Scientist: The target is TsaE, a tRNA threonylcarbamoyladenosine biosynthesis protein from Alphaproteobacteria, and the design is a 65-residue minibinder.

Target: MFELPDLNAVQRFAQALAPLIQPGDVIELKGTIGVGKTTFARALIRTLGGKEEVLSPTFTLVQTYHLDRLTVWHFDLFRLKHPIDIYELGIEEAMSDGLSLIEWPEKMAPYASRHRVEITFSFYIGEIRKASLKAHGHWRARLSKLSWPSDG

Starting design: MKKYSPEDFLEAIFMGEPVDKESYENFRKKYKEAKKNNKKNSSRLQREIQEETYKEVEKAYKELQ

Folding the sequences together gives this model.
Amino acid sequence: MFELPDLNAVQRFAQALAPLIQPGDVIELKGTIGVGKTTFARALIRTLGGKEEVLSPTFTLVQTYHLDRLTVWHFDLFRLKHPIDIYELGIEEAMSDGLSLIEWPEKMAPYASRHRVEITFSFYIGEIRKASLKAHGHWRARLSKLSWPSDG
Amino acid sequence: MKKYSPEDFLEAIFMGEPVDKESYENFRKKYKEAKKNNKKNSSRLQREIQEETYKEVEKAYKELQ
């Protein structure tokens, strides 16, 4: 579990995860309204080399960022009507050689990747956030390489 | 009354949370920016959901007034 008391902590969390990312990876972002899912997604995209303004995908369901290492596909599935429509949004291309950042991943549940990491953001004390990670498939071994201060 | 970012506003209004006018106007501004920036890379499904969402938000906000 990782305490995220401020924006700097969110940025450090993204910096800790960035070296573990490989083409084809899927990161699911879970949590309630306003808990920090989009804030983390922006921090990670910028850590990976994004220089553009990071636009919210809330209106478009998906935004893409063509970075030097890989393309980042930022999905917000809050308004997705049918899980199978994820394929019209390009999930297969994203999973072949990009990074998928997926907000509201339960909206695509029957089609979730077997190899993914779930990041669940929650409020801890007051407005301090915390994040927990749940690995699926090859992420189980990969998360052992995560470097974070011992108190987190 | 809690202030919402545009993405949080959308979730809040559909979940029935009280919302303020400033957050609503910021949502409208970001919607127009998103629509302007997306035309070449949007599928028909994306555009349909986007337009439907905007209409539903307008209706929901007016009903709360």

How does the binder sit?

Colleague: Its first helix lies against target I33, T58, F78 and W104, and its second gathers around target F59. The third runs past target L61, R79, K81, D85, E88 and L89. All structures and binding outcomes here come from prediction, not measurement. Each mutant is compared with the parent sequence, meaning the best design so far.

Scientist: What does Q50N do in the third helix?

Colleague: It is predicted to be harmful. Like glutamine, the shorter asparagine touches target F59, and it adds a hydrogen bond to that residue's backbone. Binder L10 shifts from target F78 to R79, but these contacts don't clearly explain the decline.

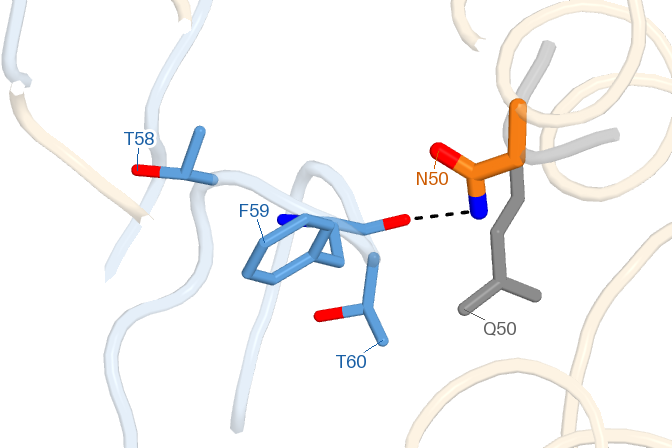
Q50N beside target T58, F59 and T60, with the old side chain gray, the new one orange and target residues blue. Throughout, dashed lines are the polar contacts of just the one model drawn; the description keeps to bonds found in a majority of the models.

Scientist: And L45N, earlier in that helix?

Colleague: Computed binding goes down. Leucine packs against target D85 and E88, whereas asparagine only hydrogen-bonds to E88. Even acidic side chains have carbon stems, and covering them may be worth more than one polar bond.

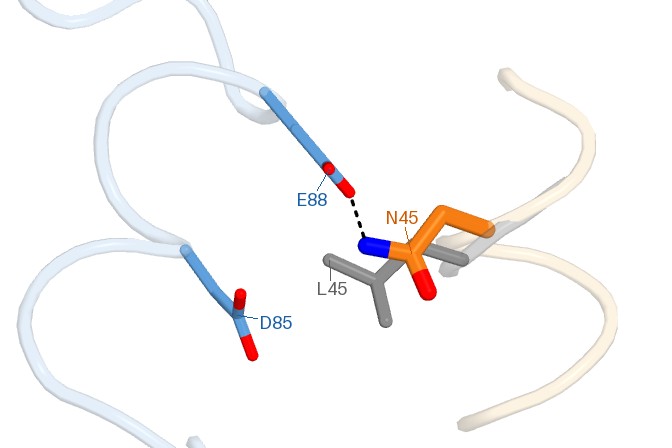
L45N with target D85 and E88.

Scientist: What about E11V in the first helix together with Q50M?

Colleague: This mutant outperforms in silico and becomes the parent sequence. Valine keeps the packing on target I33, F78 and W104, giving up a hydrogen bond to W104 but removing a negative charge near target D76. Methionine retains target F59 and adds T60. Both plausibly suit their largely nonpolar contacts, though neither can be credited alone.

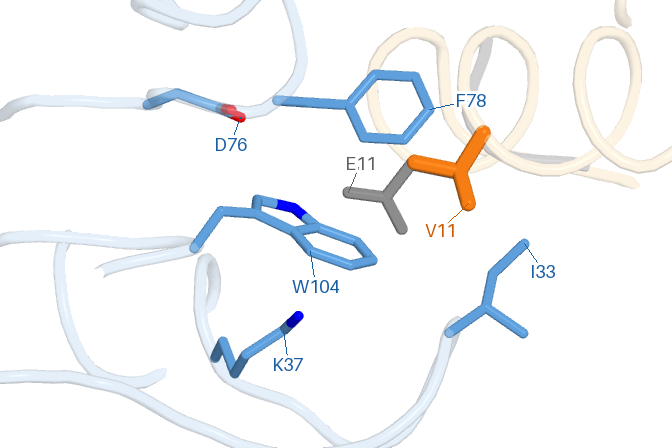
E11V among target I33, K37, D76, F78 and W104.

Scientist: How does T53Y fare in the third helix?

Colleague: It is predicted to be very harmful. Threonine packs against target R79 and hydrogen-bonds to it. With tyrosine, the binder has no reliable placement, so there are no new contacts to interpret. The ring may simply be too large.

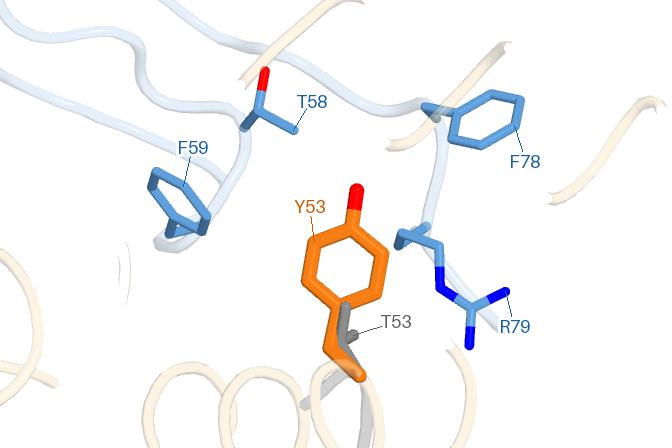
T53Y with target T58, F59, F78 and R79.

Scientist: Suppose we reverse a charge with E56R.

Colleague: That is predicted to be harmless, with no real gain, so glutamate stays. A salt bridge to target R79 gives way to two neighboring positive charges. The contacts alone don't explain this tolerance, though water may screen the charges.

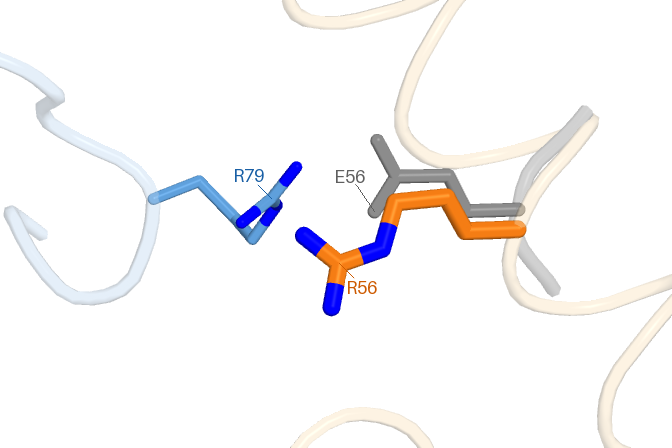
E56R near target R79.

Scientist: Back in the first helix, what happens with D8Y?

Colleague: It underperforms in silico. In the parent sequence, aspartate touches target I33 and hydrogen-bonds to the backbone of G34. Tyrosine packs on both but lacks that bond, and binder Y4 loses target I33. The bulky ring may unsettle this end of the interface.

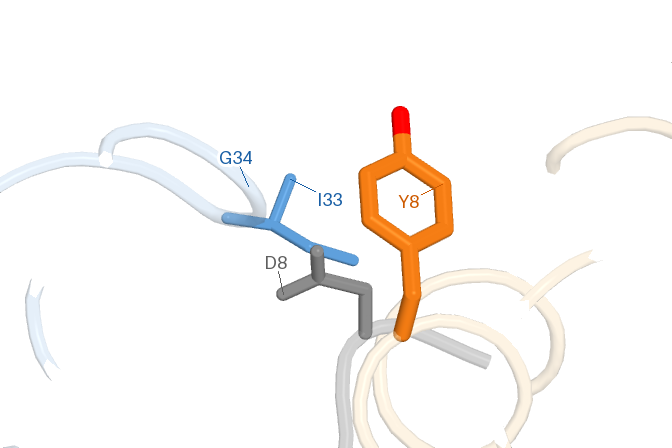
D8Y alongside target I33 and G34.

Scientist: And F14Y, further along that helix?

Colleague: Computed binding holds about level, and the parent sequence keeps phenylalanine. Both rings pack on target F78 and R79. Tyrosine's extra hydrogen bond to R79 brings no evident benefit, perhaps because it only substitutes for bonds to water.

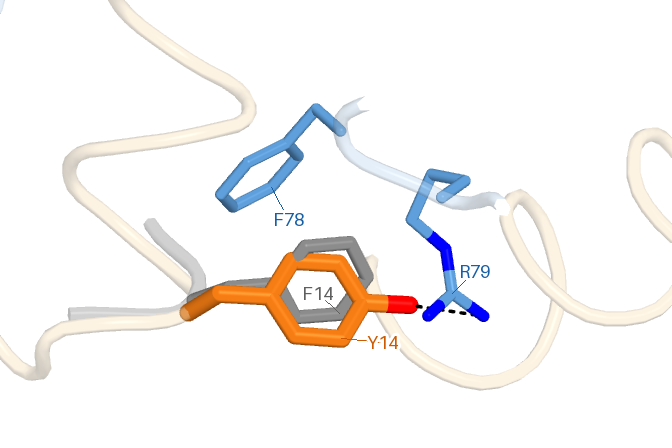
F14Y with target F78 and R79.

Scientist: What comes of combining E7D in the first helix with I49A in the third?

Colleague: Computed binding goes down sharply. Aspartate keeps the salt bridge to target R42 and the contact with T38, but trades T58 for S56. Alanine still touches target L61, with much less side chain to offer. Binder P6 and L10 also lose target F59 and F78, respectively. Thinner packing is a plausible cause, but the two replacements can't be separated.

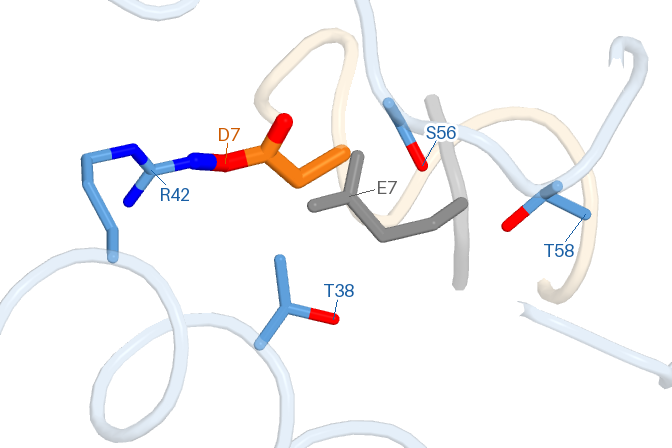
E7D among target T38, R42, S56 and T58.

Scientist: How about L45I?

Colleague: It is predicted to be helpful, and it is carried forward. Isoleucine packs on target D85 and E88 just as leucine does, so its branching near the backbone may simply fit better. The first helix also resettles: binder E7 and L10 gain target F59, while binder D8 loses its bond to target G34. The source of the gain is uncertain.

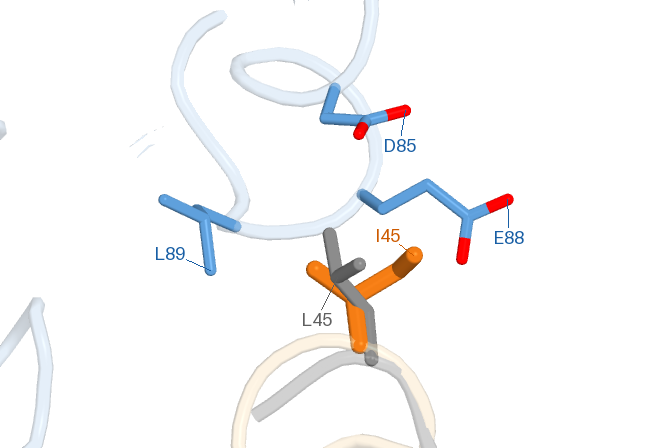
L45I beside target D85, E88 and L89.

Scientist: What does D8E do?

Colleague: Computed binding goes up, so glutamate joins the parent sequence. Both acids touch target I33, while elsewhere binder K30 picks up target F59 and binder I45 reaches target L89. Glutamate generally favors helices more than aspartate does, and it may steady this one without tyrosine's bulk.

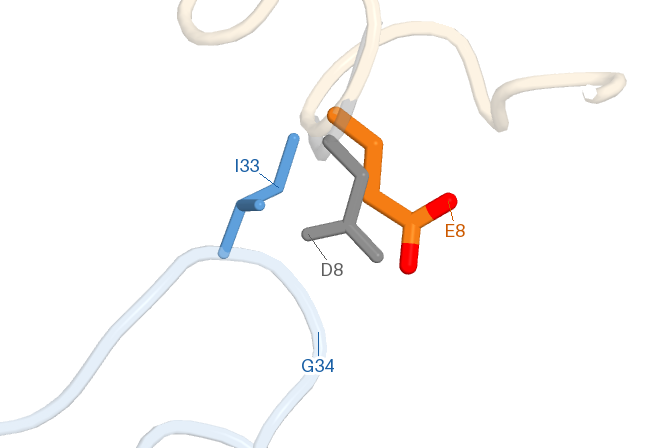
D8E next to target I33 and G34.

Scientist: What about F14W?

Colleague: The mutant underperforms in silico by a wide margin. Tryptophan contacts the same target residues, F78 and R79, and binder I45 loses target L89. That hardly explains so large a drop. Since phenylalanine and tyrosine are both accepted, the double ring may be an awkward fit.

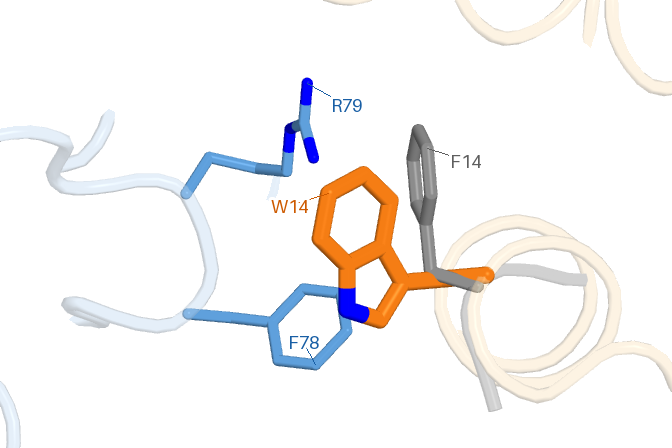
F14W with target F78 and R79.

Scientist: And E7S paired with I45V?

Colleague: Together they are predicted to be harmful. Binder E7 now packs along target S56, T58 and F59; serine hydrogen-bonds to S56 and keeps T58 but loses F59, as does binder K30. Valine retains target D85 and E88 but not L89. This mutant alone can't tell us which loss matters.

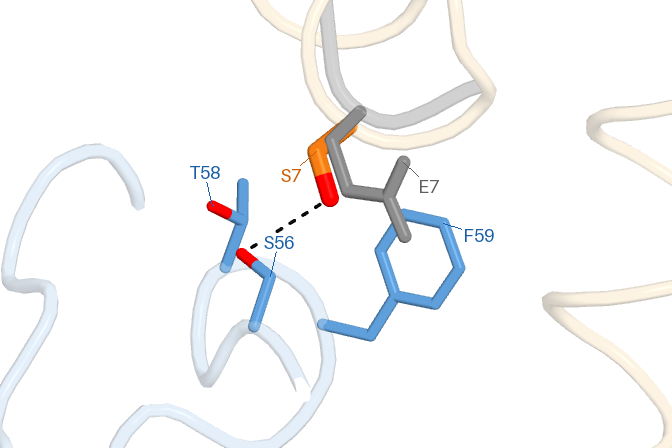
E7S beside target S56, T58 and F59.

Scientist: Then what does I45V do by itself?

Colleague: It is predicted to be harmless, though no better, so isoleucine stays. Valine again keeps target D85 and E88 and loses L89, making that contact look dispensable. This points to E7S as the likely problem in the pair, perhaps because serine is too short to reach target F59.

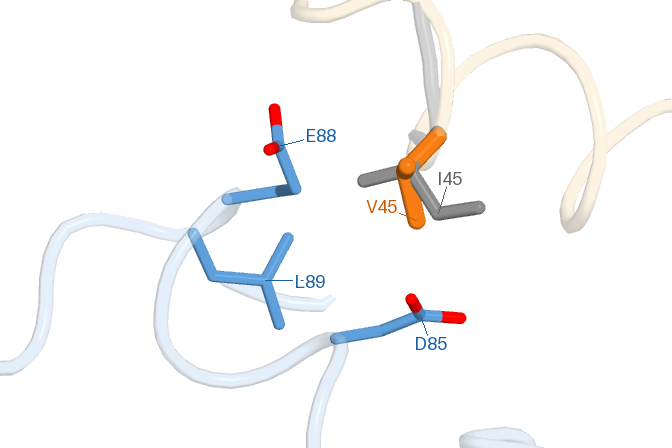
I45V with target D85, E88 and L89.

Scientist: How do L10W and E52Y fare together?

Colleague: Computed binding goes down steeply. In the parent sequence, L10 packs on target T58 and F59, and E52 forms a salt bridge with target K81. The mutant finds no dependable binding arrangement. Crowding by tryptophan, loss of the charge pair, or both could be responsible.

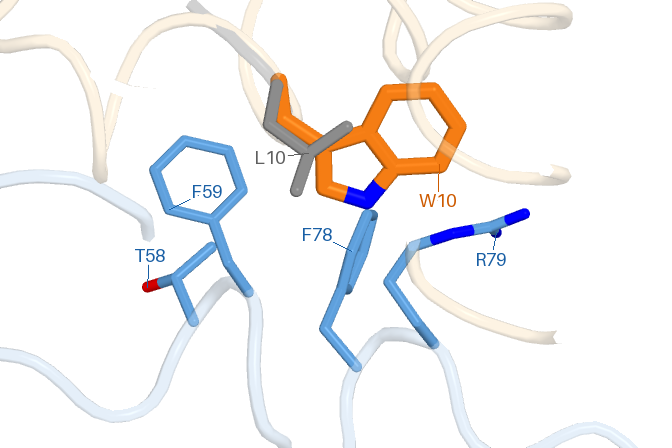
L10W among target T58, F59, F78 and R79.

Scientist: What about F14A with K30L in the second helix?

Colleague: That combination is predicted to be strongly harmful. Alanine keeps target F78 but loses R79, and leucine only grazes target F59, where lysine packs. Binder E7 also loses target F59, and binder M15 loses target W104. New hydrogen bonds from E7 to target T38 and S56 apparently don't compensate. Either replacement could contribute.

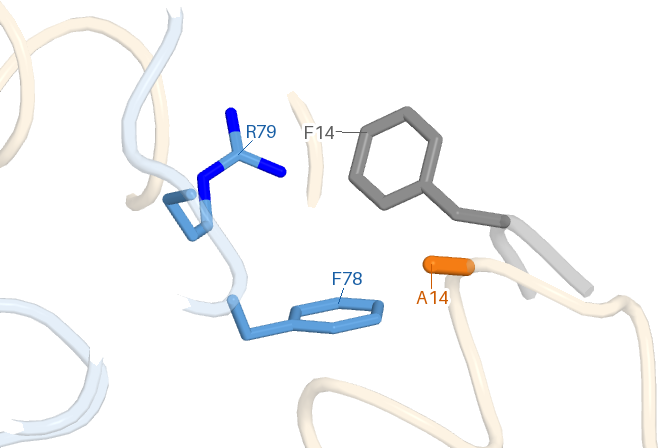
F14A near target F78 and R79.

Scientist: And A34F, also in the second helix?

Colleague: It performs about the same in silico, so alanine stays. Phenylalanine keeps target F59 and adds T60, but binder N38 loses T60 and binder P6 loses F59. The ring seems to fit, with gains and losses roughly cancelling.

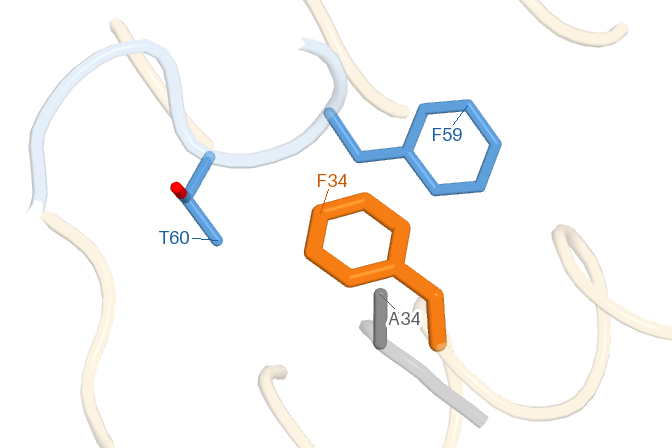
A34F beside target F59 and T60.

Scientist: Which design comes out best overall?

Colleague: The one carrying D8E, E11V, L45I and Q50M. It far outperforms the starting design in silico, and its interface is predicted with confidence.

Final design: MKKYSPEEFLVAIFMGEPVDKESYENFRKKYKEAKKNNKKNSSRIQREIMEETYKEVEKAYKELQ

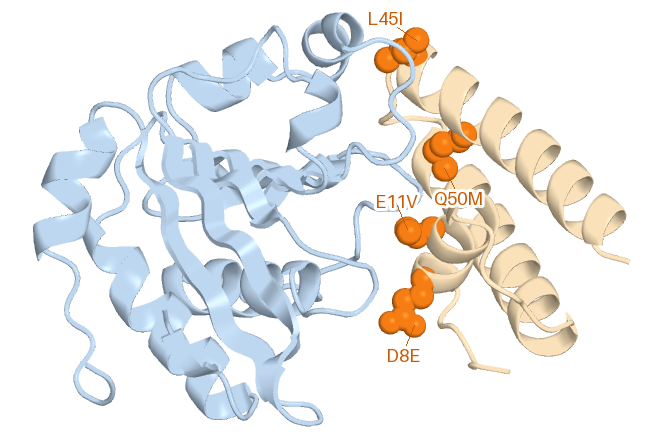
The whole final complex, with the target pale blue, the binder pale orange and side chains that differ from the start as orange spheres.

Scientist: So what does this target want from a binder?

Colleague: The predictions favor close packing around target F59, supplied by binder P6, E7, L10, F27, K30, Y31, A34 and M50. Position 7 seems to need a long side chain. Against target I33, F78 and W104, they favor nonpolar V11, though its benefit appears only jointly with M50. Glutamate suits position 8, and a single aromatic ring at 14 suits target F78 and R79.

In the third helix, they favor isoleucine or valine at 45 against target D85 and E88, and small, polar T53 against target R79. The best design also keeps I49 on target L61, Q46 bonded to the target T60 backbone, and E52 paired with target K81. The charge at binder position 56 matters little.

The replacements to avoid are tyrosine at 8 or 53, tryptophan at 14, and asparagine at 45 or 50. Shrinking 7, 14 or 49, or introducing L10W, K30L or E52Y, is suspect, although that evidence comes from paired replacements. Throughout, the predictions reward a side chain that fits more reliably than one that merely adds a hydrogen bond.